Designing a minibinder against Septicolysin

The target is Septicolysin, with the sequence: MKLAEALMQRADAQRRLAQLNQRLQQNAKYQEGEKPAEHPADLLLEYQSVADQLEKLVVEINQANHQICLANGMNMVEALAKRDRLKEEHATLMKLADAALPEQDRYSRSEIKMLSAVDIKAIRQQADQVAKAHRELDVFIQQANWQYDL

The starting binder is: QDFYAPYENYDSDDDKRLDELFFENYQLRKIYRELGGKASEEYKKAIIENIPQIIKLIEKMKQ

This is the structural model for those sequences.
């Protein structure tokens, strides 16, 4: 199994556990004279089976990530952390640029003008550079995910 | 989570082509994940083939 496939199975198992958790709560009680649509004991058995699968996948994926060196020379753990940082940095820069936009507020009668504290064009250009860095790093991560066998 | 950061301005035709390839990769990965690991071999094959094209273009643009 490729690491990319294990990552998909982990994500699928996480979604199934969330769904099973909701179904357990929805079937935890029933009206006197009726019966639940699903039996909590059966749902709990399925939950435990999927939880065991997820636990094994998490261990295998973490062990793989500690061993992988990407084609760009980065360790996978470092690369994953950098990719997450670049995603958050891009979001922060875009939110800053949007918040700095001058507004015509017809409901404001204040004589105090609101000025941008930043060069919005420069901030958006910096966000584009961060997006480029994220894309380049992400493709090396994707390459390793499809090459590495568990 | 899959992430796609759109560009507003392209520096070159190669930069535009790179953005198109990244967007295609993003869309393929999203569809493959939504199929819940029951994805067709076509989507898996397309993702695997798209990656070397992206890397080759990045390397060309750095020359």
């Amino acid at each position: 199994m490729k690491l990319a496939e294990a990552l998909m199975q982990r994500a699928d198992a996480q979604r199934r556990l969330a769904q099973l958790n909701q179904r357990l709560q929805q079937n935890a009680k029933y009206q006197e004279g009726e019966k639940p649509a699903e039996h909590p004991a059966d749902l709990l058995l399925e939950y435990q089976s999927v939880a065991d699968q997820l636990e094994k996948l998490v261990v295998e994926i973490n062990q793989a990530n500690h061993q992988i060196c990407l084609a760009n020379g980065m360790n996978m753990v470092e690369a994953l952390a950098k990719r997450d940082r670049l995603k958050e940095e891009h979001a922060t820069l875009m939110k800053l640029a949007d918040a700095a936009l001058p507004e015509q507020d017809r409901y404001s009668r204040s004589e105090i003008k609101m000025l941008s504290a930043v060069d919005i064009k420069a901030i958006r250009q910096q966000a584009d550079q961060v997006a480029k860095a994220h894309r380049e790093l992400d493709v090396f991560i994707q390459q390793a995910n499809w090459q590495y066998d568990l | 989570q899959d992430f796609y950061a759109p560009y507003e301005n392209y520096d070159s035709d190669d930069d535009k082509r790179l953005d198109e390839l990244f967007f295609e990769n993003y869309q393929l990965r999203k569809i493959y994940r939504e199929l819940g690991g029951k994805a067709s071999e076509e989507y898996k094959k397309a993702i695997i083939e798209n990656i070397p094209q992206i890397i080759k273009l990045i390397e060309k643009m750095k020359q």

The structures and outcomes here are all computed rather than measured, so read every effect on binding as a prediction.

Is the binder mutation Y7S expected to increase affinity for the target?

Prediction: No, a large decrease is expected. Y7 sits in a binder loop and rests against the target's K132 and R135. With serine there, the binder has no reliable modelled placement, which suggests that this parent sequence depends on the ring lying along those long side chains.

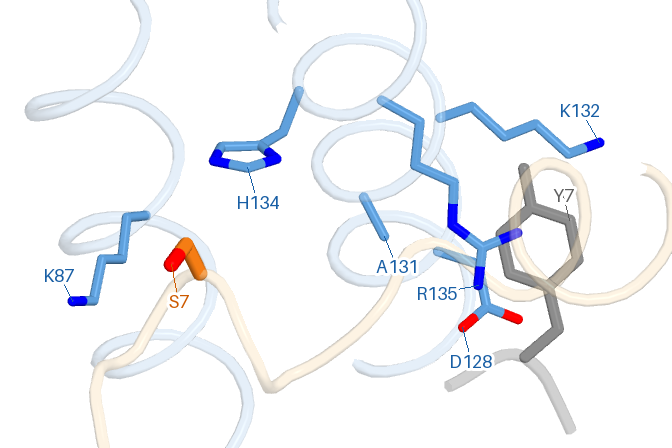
Y7S overlaid on the parent's pose near target K132 and R135, with the old side chain gray, the new one orange and target residues blue. Dashes in these pictures mark polar contacts in a single prediction; only those that persist from model to model count as bonds in the text.

Does the A5Y design bind more tightly than the parent sequence?

Prediction: No, modelled binding is much weaker. In the same loop, A5 tucks against target H90 and A131, and its backbone hydrogen bonds to R135. The mutant's position is uncertain, but tyrosine may simply be too big for a space that suits a methyl group.

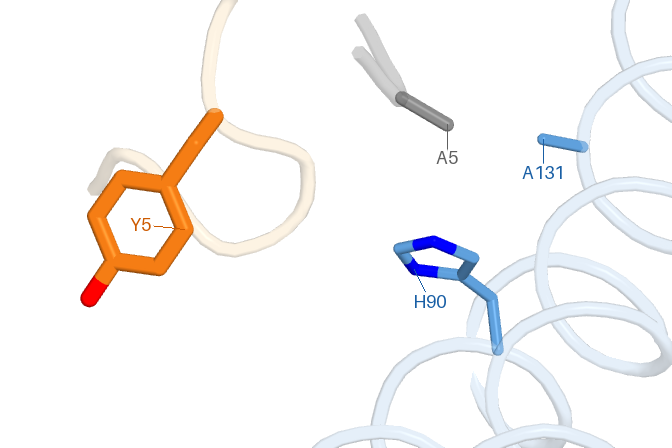
A5Y overlaid on the parent's pose, beside target H90 and A131.

Is it fair to say that I54V outperforms the parent sequence?

Prediction: No, computed performance is on par. On the binder's second helix, the smaller valine still reaches target V139, as isoleucine does. A salt bridge between binder K62 and target E136 disappears at no apparent cost. The parent keeps I54.

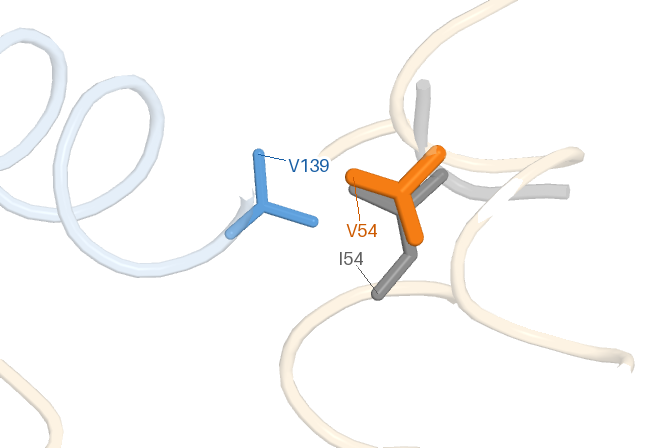
I54V beside target V139.

Would Y7E leave binding unaffected?

Prediction: No, binding is expected to drop sharply. Glutamate might seem a good partner for the target's positive K132 and R135, yet the design finds no dependable docking position. Charge apparently cannot replace the ring's packing here.

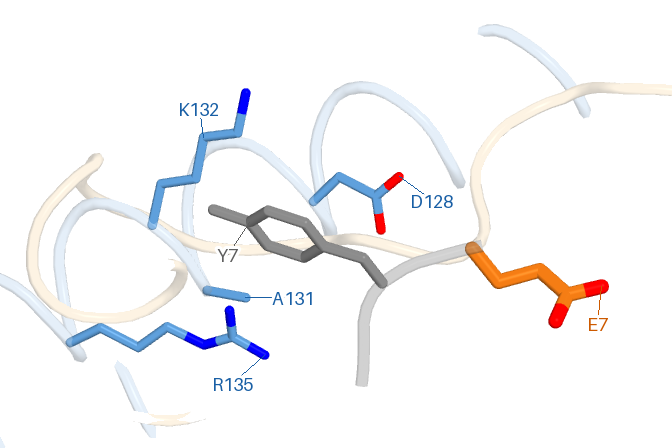
Y7E overlaid on the parent's pose, with target D128, A131, K132 and R135.

In which direction does Y32F push binding?

Prediction: Steeply downward. Y32, on the binder's first helix, leans on target M8. Phenylalanine keeps the ring and loses only the hydroxyl, yet the modelled complex becomes uncertain. The hydroxyl seems to matter, though the M8 contact does not explain why.

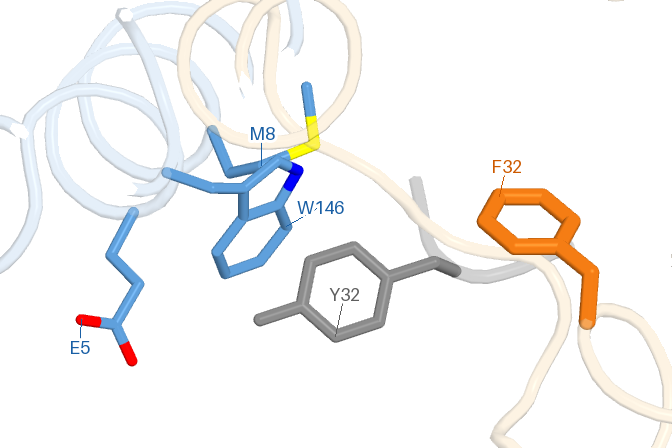
Y32F overlaid on the parent's pose, with target E5, M8 and W146.

How does K44N alter the interaction with the target?

Prediction: The interaction is greatly diminished. K44, on the binder's second helix, forms a salt bridge with target E5 and lies against W146. Asparagine is neutral and shorter, so it probably does neither job, and the design cannot be placed with confidence.

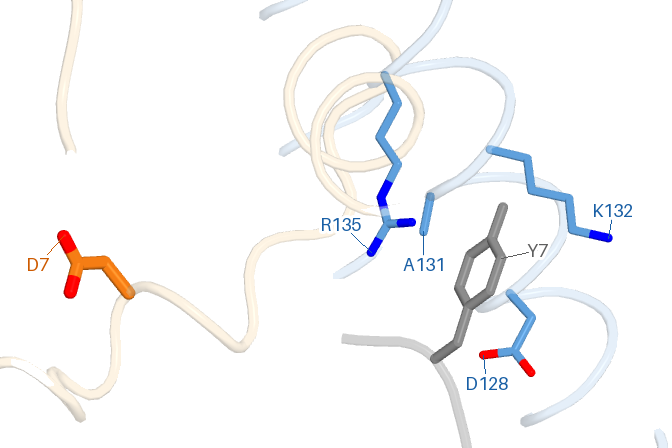
K44N overlaid on the parent's pose, with target E5 and W146.

Is Y7D expected to raise affinity?

Prediction: No, a large decrease is expected, with no clear binding arrangement. Like serine and glutamate, aspartate lacks the broad surface that Y7 offers target K132 and R135 in this parent.

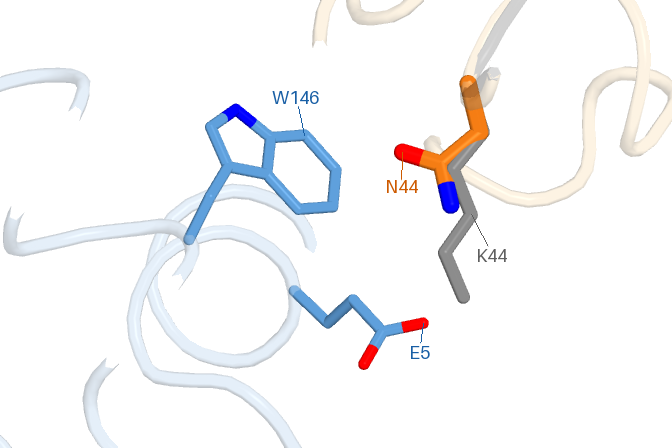
Y7D overlaid on the parent's pose, with target D128, A131, K132 and R135.

Does A5D hold the target more tightly than the parent sequence does?

Prediction: No, computed binding is far weaker, and the binder's placement is unresolved. Aspartate would bring a charge to where alanine nestles against target H90 and A131. Taken with A5Y, this suggests a preference for a small, neutral side chain.

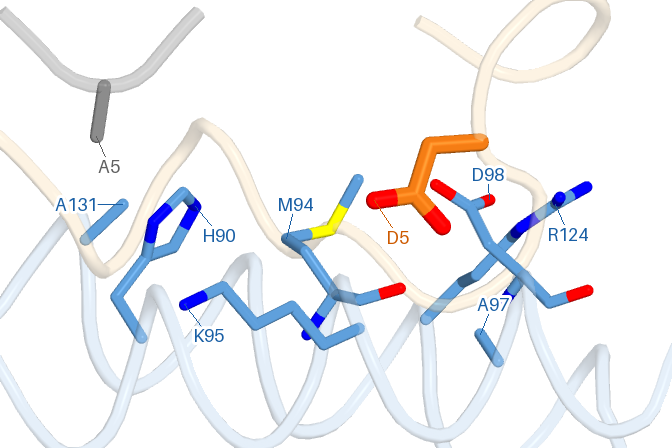
A5D overlaid on the parent's pose, with target residues including H90, M94 and A131.

Does the D15W design outperform the parent sequence?

Prediction: No, it performs about equally. D15, on the binder's first helix, gives up a salt bridge to target K132, and the tryptophan only grazes R135. The binder shifts, so its F3 leaves target K87 and H134 and its A5 moves from target H90 to K132. Binder F22 and R29 gain contacts with target V139 and M8, respectively. These changes may cancel out, and the mutation is not kept.

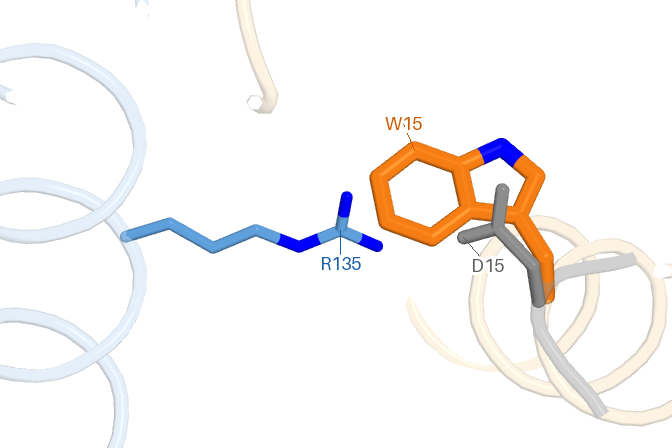
D15W near target R135, with the parent binder overlaid on the new pose.

Is it true that F22D would make no difference to binding?

Prediction: No, binding would fall a long way. F22, on the binder's first helix, presses against target R135. Aspartate could in principle pair with that arginine, but no trustworthy complex emerges. Losing the ring and adding negative charge near the target's E136 and D138 are both plausible causes.

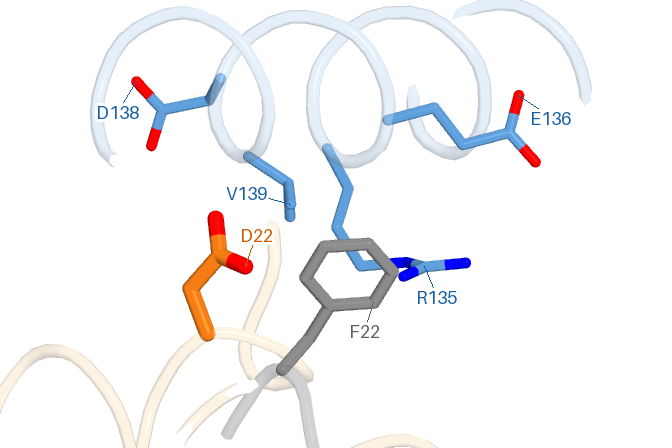
F22D with target R135, E136, D138 and V139.

Which way does F22Y move binding?

Prediction: Strongly upward. Tyrosine preserves the contact with target R135, adds packing against D138 and V139, and hydrogen bonds to D138. The likely advantage is that the ring stays while its new hydroxyl finds a carboxylate partner. This design becomes the parent sequence.

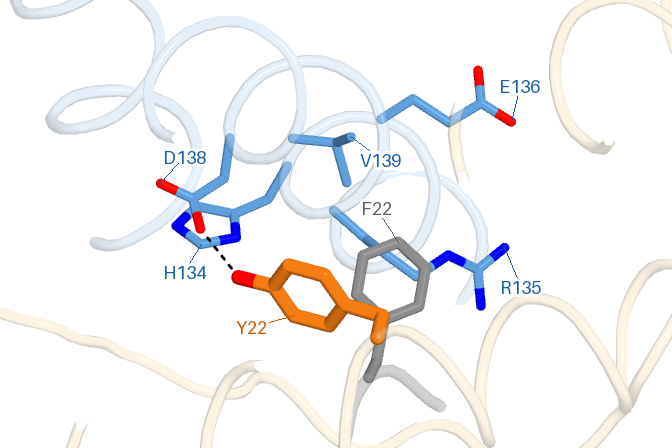
F22Y with target H134, R135, E136, D138 and V139.

How does D15W alter the interaction now that Y22 is present?

Prediction: The interaction is greatly diminished. In this parent, binder D15 forms its salt bridge with target R135, and tryptophan replaces that with packing alone. Binder F3 again loses target K87 and H134, and binder A5 loses H90. New contacts, including a hydrogen bond from binder Y7 to target E136, do not compensate. Since the same loop losses are tolerated in the earlier D15W design, the R135 salt bridge may be the difference. D15 stays.

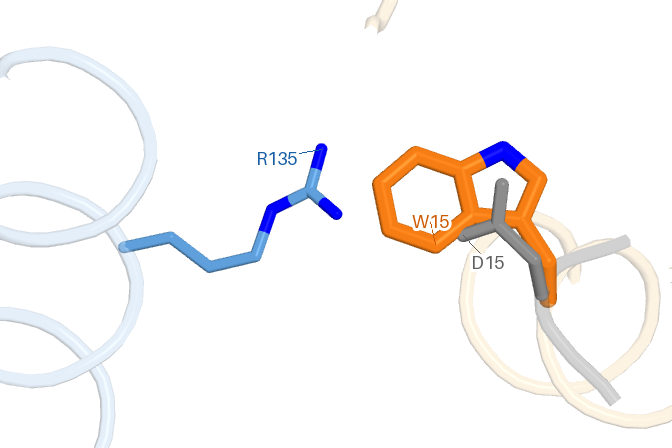
D15W beside target R135, with the Y22 parent overlaid on the new pose.

Should F3D increase affinity for the target?

Prediction: No, a decrease is expected. The binder's loop residue F3 lies against target K87 and H134, while aspartate retains only K87. Elsewhere, binder D2 gains a hydrogen bond to target Q142, and binder I55 loses touch with target F140. A ring probably spans this patch better than a short acid can.

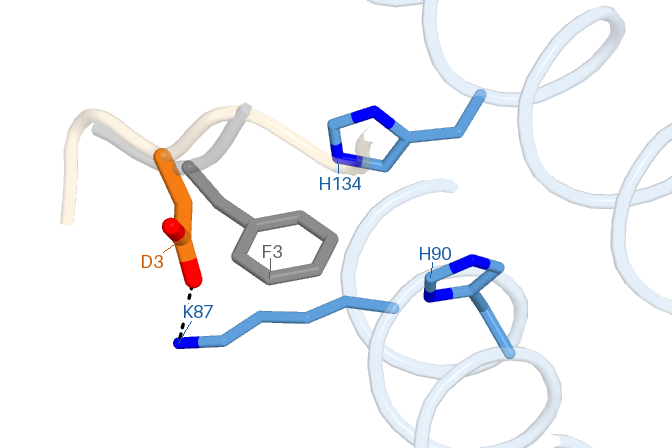
F3D with target K87, H90 and H134.

Does I51W bind more tightly than the parent sequence?

Prediction: No, modelled binding is much weaker. I51, on the binder's second helix, meets target Q142, Q143 and W146. Tryptophan keeps these and adds V139, but binder R29 loses its salt bridge to target D138 and binder I58 parts from target E136. Despite some other new contacts, the bulky ring seems to disturb the fit of both helices.

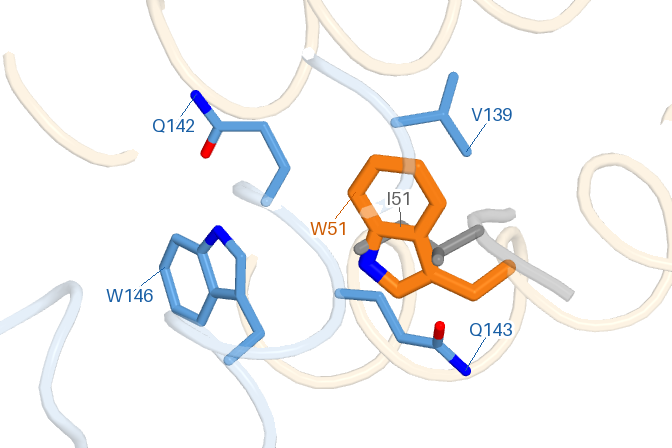
I51W with target V139, Q142, Q143 and W146.

Is it fair to say that Y7S outperforms the parent sequence carrying Y22?

Prediction: Yes, it is expected to bind better. Here binder Y7 lies against target D128, A131 and R135 and hydrogen bonds to R135. Serine keeps that bond and the D128 contact, and adds a hydrogen bond to the D128 backbone.

The surrounding loop also engages: binder E8 forms a salt bridge with target R124, binder Y10 settles against target R135, and binder D11 hydrogen bonds to target Q129, although binder Y22 loses target V139. Perhaps Y22 anchors the binder well enough for a smaller residue to let the loop resettle, which would explain the opposite outcome in the starting sequence. Y7S joins the parent sequence.

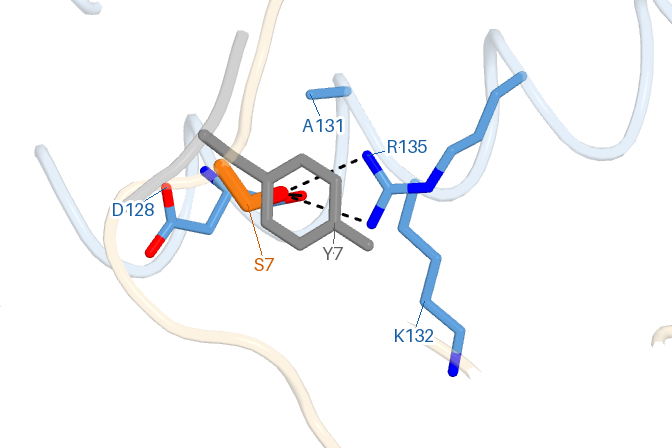
Y7S with target D128, A131, K132 and R135.

Would D11Y leave binding as it is?

Prediction: No, binding is expected to drop sharply. The binder's loop residue D11 hydrogen bonds to target Q129 and forms a salt bridge with K132, whereas tyrosine only brushes them. Binder A5, S7 and E8 also lose their respective links to target H90, R135 and R124. Gains such as a salt bridge from binder D15 to target K132 fall short, suggesting that the compact acid helps position the whole loop. D11 is retained.

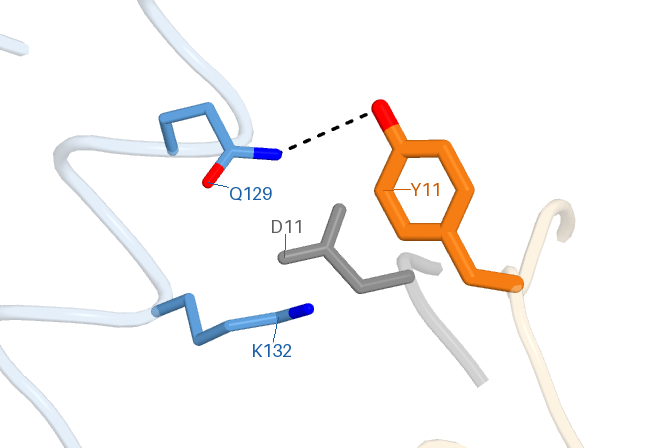
D11Y with target Q129 and K132.

The best design overall carries F22Y and Y7S and is predicted to bind far better than the start, with a confidently modelled interface. Its sequence is: QDFYAPSENYDSDDDKRLDELYFENYQLRKIYRELGGKASEEYKKAIIENIPQIIKLIEKMKQ

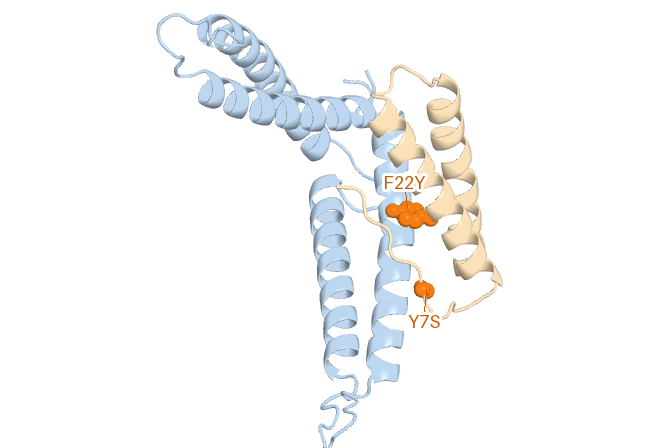
The final complex, with the target pale blue, the binder pale orange and the side chains from Y7S and F22Y as orange spheres.

Against Septicolysin, the predictions favor a binder that gathers around target R135 and D138. On the binder's first helix, that means a tyrosine at 22 for both packing and hydrogen bonding, acids at 15 and 19 paired with R135, and R29 paired with D138. In the binder's loop, they favor an aromatic residue at 3, a small neutral one at 5 and aspartate at 11. Serine at 7 is favored only once Y22 is present, so a mutation can be worth revisiting when the parent changes.

Near target E5, M8 and W146, the predictions favor tyrosine at binder position 32 and lysine at 44. The isoleucines of the binder's second helix cover the target from E136 to W146, with valine tolerated at 54. The changes to avoid in the binder are bulky rings at 5, 11 and 51, tryptophan at 15 alongside Y22, acids at 3, 5 and 22, and loss of the Y32 hydroxyl or the long, charged K44 side chain.